# Side-chain replacements in a minibinder against UPF0102 protein Isova_1194

The target was UPF0102 protein Isova_1194, from Micrococcales.

Target sequence: MRAKDAVGRYGERVAARHLEERGWQLLDRNWRGTRGELDIVARDGDALVAVEVKTRTGDGFGHPAEAVTADKLRRLRRLTGEWLARHADAGGPRFREVRVDVVAVVLPRAGAARVEHLEGVL

Starting binder: EKAITLKELEKFIRKVEKKLKKFRDDEKFKPLSRVFKSESKNFLKAWKSAKKGGASPSALKEFLAFIEDVLEAAEDAEKEERKKRRRRR

Structure prediction before any mutation:
């Protein structure tokens, strides 16, 4: 594991706790599909949510959760469909909605981690 | 093992900080070292402020997992340095 990967995984843990504190059920972490990976797959009521986590370190000025590019969003949606297909046969959870969220985790030099959650990107 | 005392946690944090000092000149480790210092300070502050003493089990689990990741990154860096020295000899 590289040092930057350890920072990113910590950011993902902070995001996971944020989602759990909101009552979401975490279904998968770092799920590998055919052409990429989903950071977090979670259930919010009747919704399946792929959560992309963006981790930043630095001075305490955070941007709002960064928008994913159209290409990245397309890939995330494809990976989410792949996840659904693989979990349909095991009597897995049923969902009425599928969406992509972004969680930005800002790890400042001092003070608490900040979490910005953008629901339903694009 | 979830029954850790504050003193044991502080000792563990100091051991990790000592390990990270070995990489003080490694630019790849600067962000990790900075985050670890800041987050361990935040975690200890929250632990000391808790009404029942200690952090929530979820927060402790996450912080211990971070410690494990930091130690793994340091161990892997040490292995890579040994491999480089052997190949150049």
């Amino acid at each position: 594991m590289r040092a930057k990967d350890a920072v990113g995984r910590y950011g993902e843990r902070v995001a996971a706790r944020h989602l759990e504190e909101r009552g979401w059920q975490l279904l998968d972490r770092n799920w590998r599909g055919t052409r990429g990976e989903l950071d977090i797959v979670a259930r919010d009521g009747d919704a399946l949510v792929a959560v992309e986590v963006k981790t930043r370190t630095g001075d305490g000025f955070g941007h709002p959760a960064e928008a994913v590019t159209a290409d990245k969003l397309r890939r995330l949606r494809r990976l989410t469909g792949e996840w659904l297909a693989r979990h349909a046969d095991a009597g897995g959870p049923r969902f009425r909605e599928v969406r992509v969220d972004v969680v930005a985790v800002v790890l400042p030099r001092a003070g608490a981690a900040r979490v910005e959650h953008l629901e339903g990107v694009l | 093992e979830k029954a850790i005392t504050l003193k044991e946690l502080e000792k563990f944090i100091r051991k990790v900080e000592k390990k990270l000092k070995k990489f003080r000149d490694d630019e790849k480790f600067k962000p990790l070292s900075r985050v670890f210092k800041s987050e361990s300070k935040n975690f200890l502050k929250a632990w000391k402020s808790a009404k029942k003493g200690g952090a929530s089990p979820s927060a402790l689990k996450e912080f211990l997992a971070f410690i494990e990741d930091v130690l793994e990154a340091a161990e892997d860096a040490e292995k890579e340095e040994r491999k480089k020295r052997r190949r150049r000899r």

All structures and binding outcomes described here were predicted by computation, and none was measured.

## 1. Positions 29, 35, 72 and 76

The first step combined the binder replacements Phe29→Val, Val35→Phe, Glu72→Trp and Asp76→Leu. In helix 2, Phe29 had touched target Ala3, and Val35 target Thr57 and Leu107. In helix 3, Glu72 had rested against target Met1, and Asp76 had hydrogen-bonded to its backbone. The variant ranked far lower than the reference, the best design so far and here the starting binder. No reliable complex emerged, so no single replacement could be blamed.

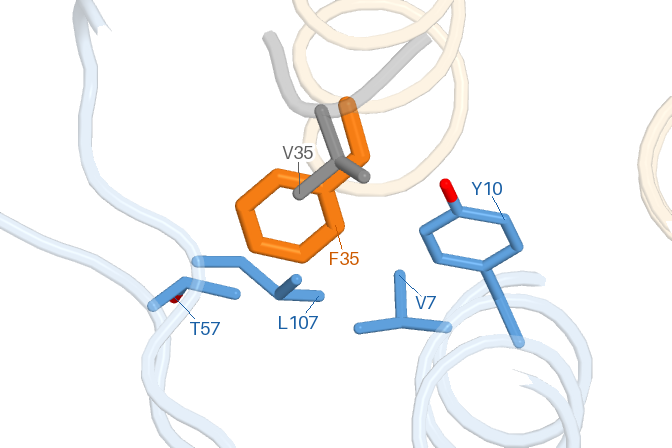
Val35→Phe laid onto the starting pose near target Val7, Tyr10, Thr57 and Leu107, with the old side chain gray, the new one orange and target residues blue. Only one of the repeated predictions is pictured each time, with dashes for its possible hydrogen bonds; a bond that most other predictions lack is treated as absent in the text.

## 2. Position 66

Phe66→Leu altered a helix 3 residue that lay against target Tyr10. This design ranked lower. Leucine still reached Tyr10, while the contacts of binder Val35 and Ser38 rearranged. An aliphatic side chain probably made a poorer partner for the tyrosine ring.

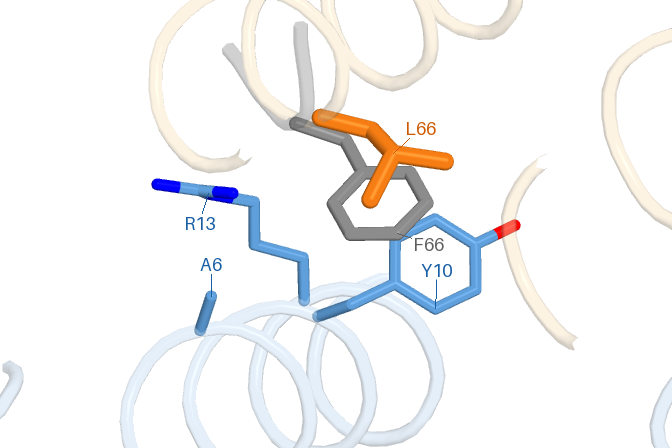
Phe66→Leu with target Ala6, Tyr10 and Arg13.

## 3. Positions 32, 42, 66 and 69

Leu32→Phe, Asn42→Ser, Phe66→Trp and Asp69→Glu were made together. Leu32 had covered target Ala3, Ala6 and Val7, Asn42 had hydrogen-bonded to the target's Gly111 backbone, and Phe66 had met its Tyr10. Asp69 had touched target Met1 and formed salt bridges with Arg9 and Arg13. The ranking fell steeply, and the binder could not be placed with confidence. Three side chains had grown, making crowding a possible cause.

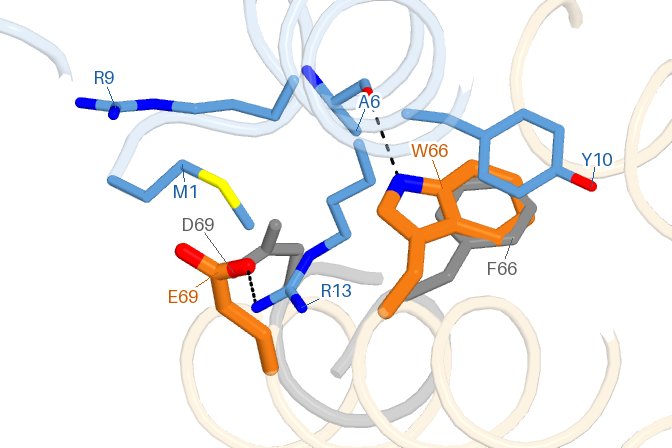
Phe66→Trp and Asp69→Glu with target Met1, Ala6, Arg9, Tyr10 and Arg13.

## 4. Positions 31, 32, 62 and 69

This step comprised Pro31→Gln, Leu32→Ile, Glu62→Asp and Asp69→Arg. Pro31 had grazed target Val7 and Thr57, beside Leu32 on the Ala3–Val7 patch. Glu62 had lain against target Arg13 and Arg17, pairing with the latter, while Asp69 paired with Arg9 and Arg13. The combination ranked far lower. Gln31 sat closer to the target and Asp62 bridged Arg13 and Arg17, but Ile32 lost target Val7, and Arg69 put a positive charge beside target Arg9. That repulsion was a plausible, though unisolated, cause.

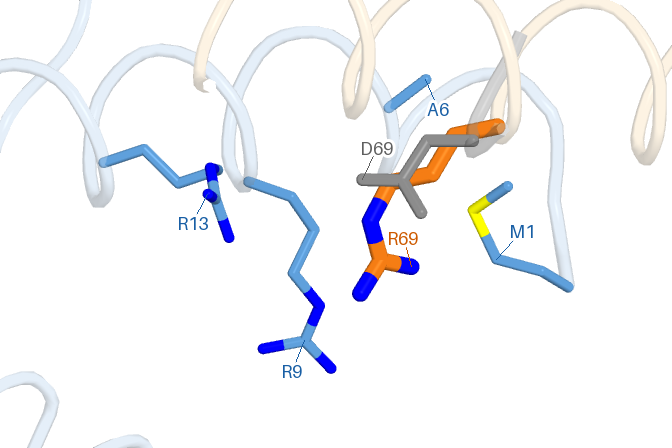
Asp69→Arg with target Met1, Ala6, Arg9 and Arg13.

## 5. Positions 32, 39, 59 and 76

Next came Leu32→Ala, Glu39→Pro, Ala59→Asp and Asp76→Glu. Leu32 had covered the target's small nonpolar patch, and Glu39 had contacted and hydrogen-bonded to its Tyr10. Ala59 had brushed target Arg17, and Asp76 had bonded to the target's Met1 backbone. The result ranked far below the reference, with no dependable binding geometry. Lost nonpolar surface and a proline within helix 2 could both have contributed.

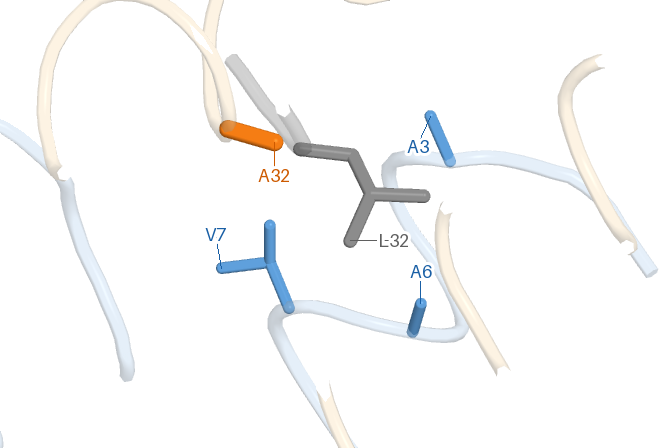
Leu32→Ala with target Ala3, Ala6 and Val7.

## 6. Position 62

Glu62→Arg reversed the charge that had lain beside target Arg13 and formed a salt bridge with Arg17. On its own, it ranked far lower. The complex became uncertain, presumably because attraction to the target's arginines had turned into repulsion.

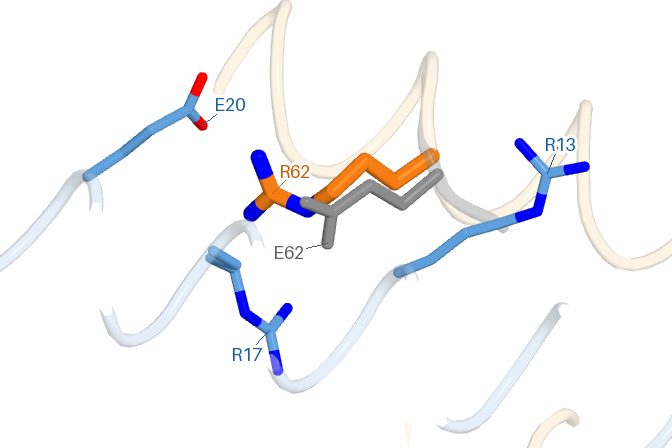
Glu62→Arg laid onto the starting pose near target Arg13, Arg17 and Glu20.

## 7. Positions 32, 34, 62 and 69

The replacements were Leu32→Tyr, Arg34→Tyr, Glu62→Val and Asp69→Ala. Leu32 had rested on the target's Ala3–Val7 patch, Arg34 had touched target Arg109 despite their like charges, and the two acids had paired with target Arg9, Arg13 and Arg17. A much lower ranking followed, without a trustworthy pose. Removing both acids probably mattered, although bulk at position 32 was another candidate.

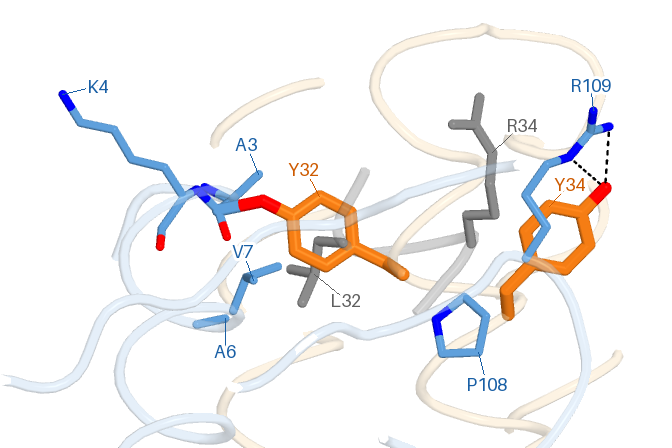
Leu32→Tyr and Arg34→Tyr with target Ala3, Lys4, Ala6, Val7, Pro108 and Arg109.

## 8. Position 62

Glu62→Asp, now alone, shortened the acid facing target Arg13 and Arg17. The design ranked higher and became the reference. Asp62 kept the Arg13 contact and the Arg17 salt bridge, while binder Ala59 now lay against Arg17. The shorter side chain may have let the helices sit closer without sacrificing charge. Its companions therefore probably caused the decline in step 4.

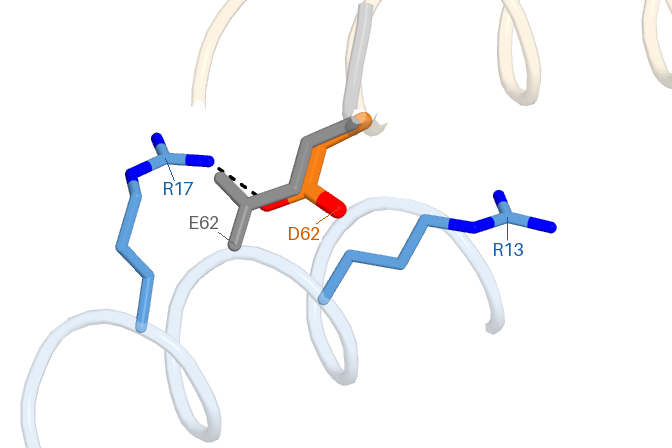
Glu62→Asp with target Arg13 and Arg17.

## 9. Position 72

Glu72→Arg reversed a charge lying against target Met1. The ranking was essentially unchanged, and the reference was retained. Arginine made the same contact, suggesting that charge mattered little here.

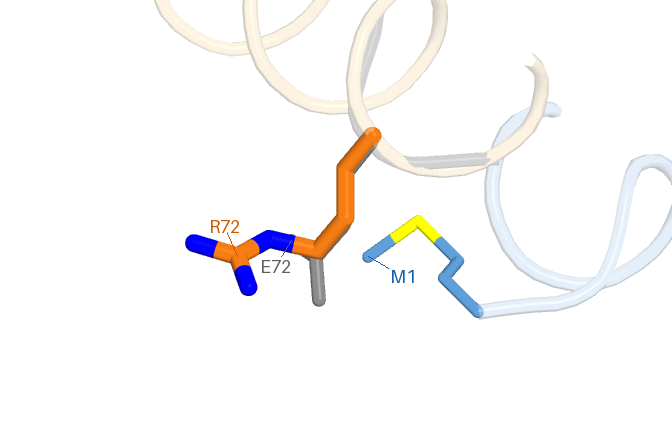
Glu72→Arg with target Met1.

## 10. Position 29

Phe29→Val shrank the side chain resting on target Ala3. This variant ranked far lower. Valine scarcely reached Ala3, and despite some new contacts, binder Asn42, Ala59 and Ala65 lost interactions with target Gly111, Arg17 and Arg13, respectively. The large ring apparently helped seat the whole binder, and its removal may also explain step 1.

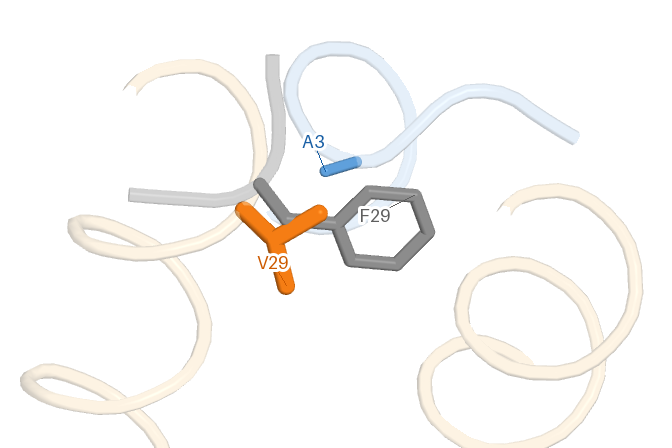
Phe29→Val with target Ala3.

## 11. Position 32

Leu32→Phe enlarged the residue covering target Ala3, Ala6 and Val7. It ranked far lower, and no convincing complex was predicted. The rigid ring probably did not fit a space that suited leucine, which could account for step 3 as well.

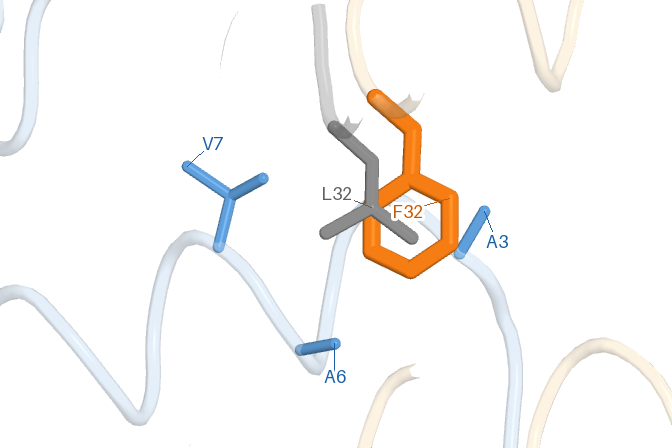
Leu32→Phe with target Ala3, Ala6 and Val7.

## 12. Position 66

Phe66→Tyr added a hydroxyl to the ring against target Tyr10. The design ranked far below the reference. The Tyr10 contact survived, and only that between binder Ala59 and target Arg17 was lost, hardly enough to explain the drop. Burying an unpartnered hydroxyl may have been costly.

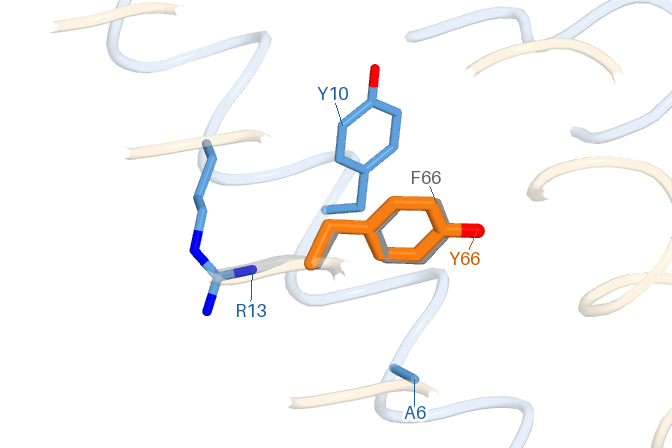
Phe66→Tyr with target Ala6, Tyr10 and Arg13.

## 13. Position 72

Glu72→Gln neutralized the side chain touching target Met1. The variant ranked level with the reference and was not adopted. Glutamine only skimmed Met1, so this contact appeared dispensable.

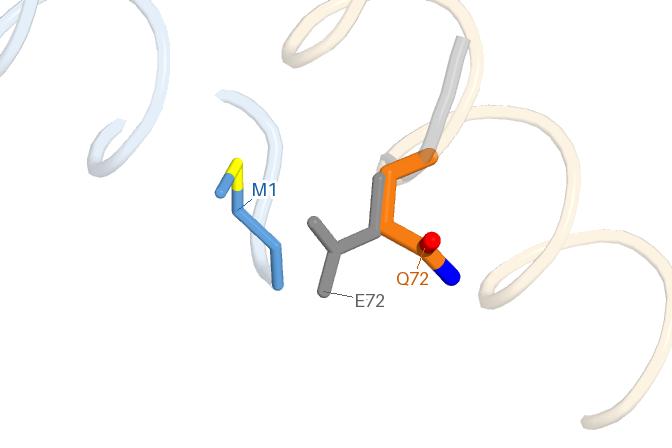
Glu72→Gln with target Met1.

## 14. Position 66

Phe66→Trp offered target Tyr10 a larger aromatic partner. The two designs ranked about equally, and the reference stayed. Tryptophan touched both Tyr10 and Ala6 of the target, and binder Pro31 reached target Thr57. However, binder Leu32 lost target Ala6 and binder Ala65 lost target Arg13, so gains and losses may have cancelled. Together with leucine and tyrosine, this suggested a preference for an aromatic ring without a hydroxyl.

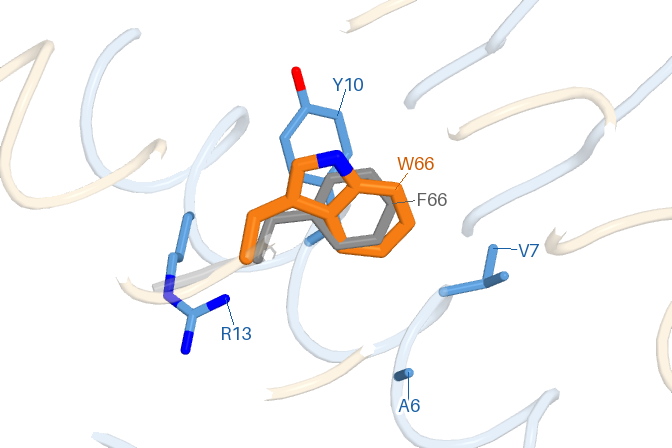
Phe66→Trp with target Ala6, Val7, Tyr10 and Arg13.

## 15. Positions 35, 38, 39 and 72

This step joined Val35→Ala, Ser38→Ala, Glu39→Gln and Glu72→Gln. Val35 had touched target Thr57 and Leu107, and Ser38 had hydrogen-bonded to the target's Pro108 backbone. Glu39 had contacted and hydrogen-bonded to target Tyr10, and Glu72 had met target Met1. The combination ranked higher, and all four were carried into the new reference.

Ala35 kept target Leu107, Ala38 rested on target Arg109, and Gln39 stayed against Tyr10, although the hydrogen bonds from positions 38 and 39 were gone. Gln72 made little contact, and binder Asn42 settled against target Gly111. Smaller side chains may have let helix 2 fit the target's loop more snugly. Since Gln72 alone had been neutral, the gain probably involved the other three, but none was isolated.

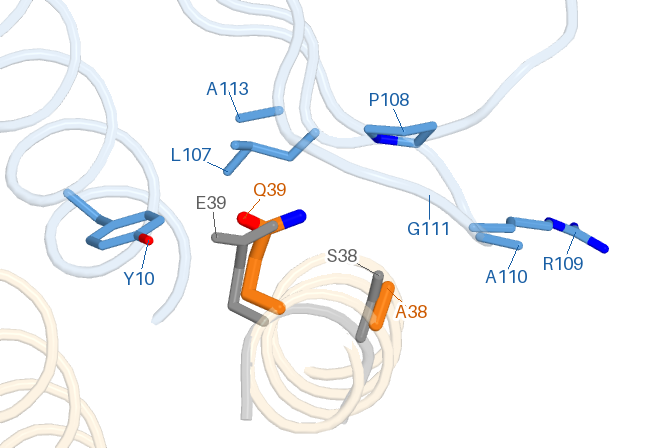
Glu39→Gln and Ser38→Ala with target Tyr10, Leu107, Pro108, Arg109, Ala110, Gly111 and Ala113.

## 16. Position 28

Lys28→Asp reversed the charge of a helix 2 residue that only brushed target Ala3. The ranking held steady, leaving the reference in place. Aspartate was equally peripheral, which probably explained the indifference.

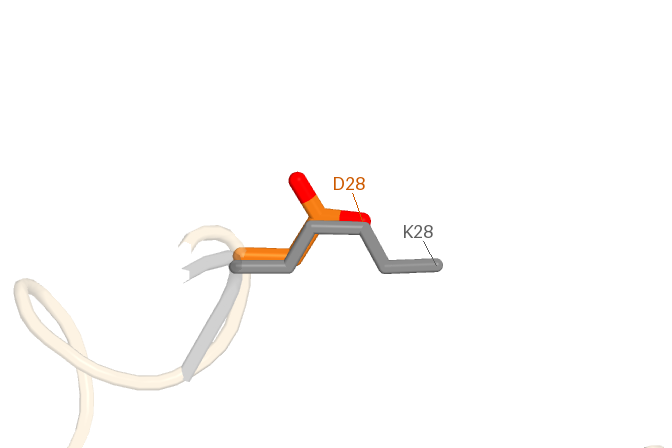
Lys28→Asp, with no target residue near enough to be drawn.

## 17. Positions 31, 32, 62 and 69

Pro31→Asp, Leu32→Pro, Asp62→Ile and Asp69→Glu were combined. Pro31 had touched target Thr57, and Leu32 target Ala3, Ala6 and Val7. Asp62 had paired with target Arg17, and Asp69 with target Arg9 and Arg13. The variant ranked far lower, and its pose shifted. Asp31 made no consistent contact, Pro32 lost target Ala6, and binder Ala35 left target Leu107. Ile62 touched target Tyr10, Arg13 and Arg17 but could form no salt bridge, while Glu69 paired only with Arg13. Poorer packing and charge pairing probably acted together.

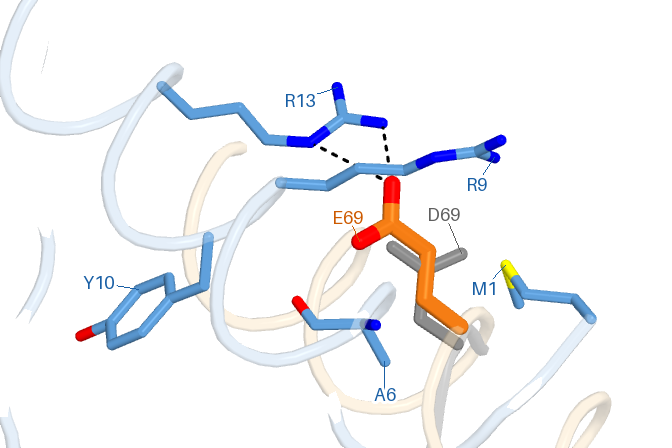
Asp69→Glu with target Met1, Ala6, Arg9, Tyr10 and Arg13.

## 18. Position 66

Phe66→Leu, at the contact with target Tyr10, was repeated on the current reference. It again ranked lower and was dropped. Leucine retained Tyr10 and binder Gln72 gained target Met1, but neither apparently compensated for the missing ring.

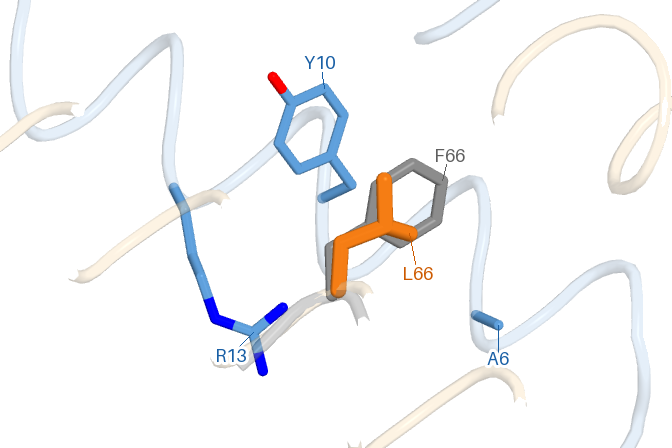
Phe66→Leu with target Ala6, Tyr10 and Arg13.

## The final design and the target's preferences

The best design came from step 15 and carried Val35→Ala, Ser38→Ala, Glu39→Gln, Glu62→Asp and Glu72→Gln. It ranked higher than the starting binder, and its interface was predicted with confidence.

Final binder: EKAITLKELEKFIRKVEKKLKKFRDDEKFKPLSRAFKAQSKNFLKAWKSAKKGGASPSALKDFLAFIEDVLQAAEDAEKEERKKRRRRR

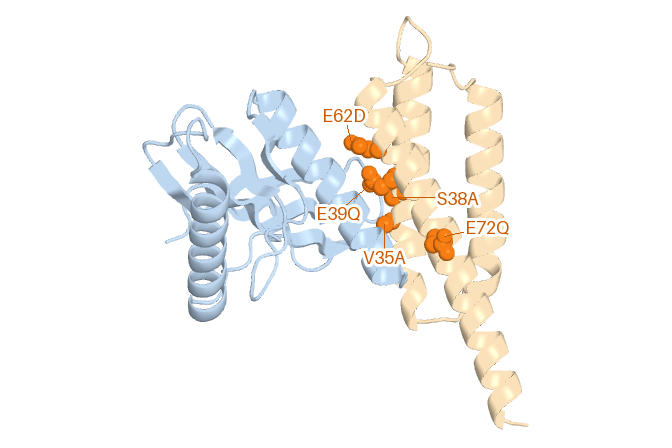
The whole final complex, with the target pale blue, the binder pale orange and side chains differing from the start as orange spheres.

The predictions favored a closely fitted nonpolar contact with the target's Ala3–Tyr10 helical stretch: binder Phe29 on Ala3, Leu32 across Ala3, Ala6 and Val7, and phenylalanine or tryptophan at position 66 against Tyr10. They also favored acids facing the target's arginines, with aspartate ahead of glutamate at binder position 62 beside Arg17. Asp69, paired with target Arg9 and Arg13, appeared worth keeping, though it was never replaced alone.

Binder Ala35 and Ala38, near target Leu107 and Arg109, were favored as a group with Gln39 against Tyr10, while positions 28 and 72 tolerated either charge. The changes to avoid, according to the predictions, were shrinking Phe29, enlarging Leu32, placing leucine or tyrosine at position 66, and presenting a positive charge to the target's Arg13 and Arg17.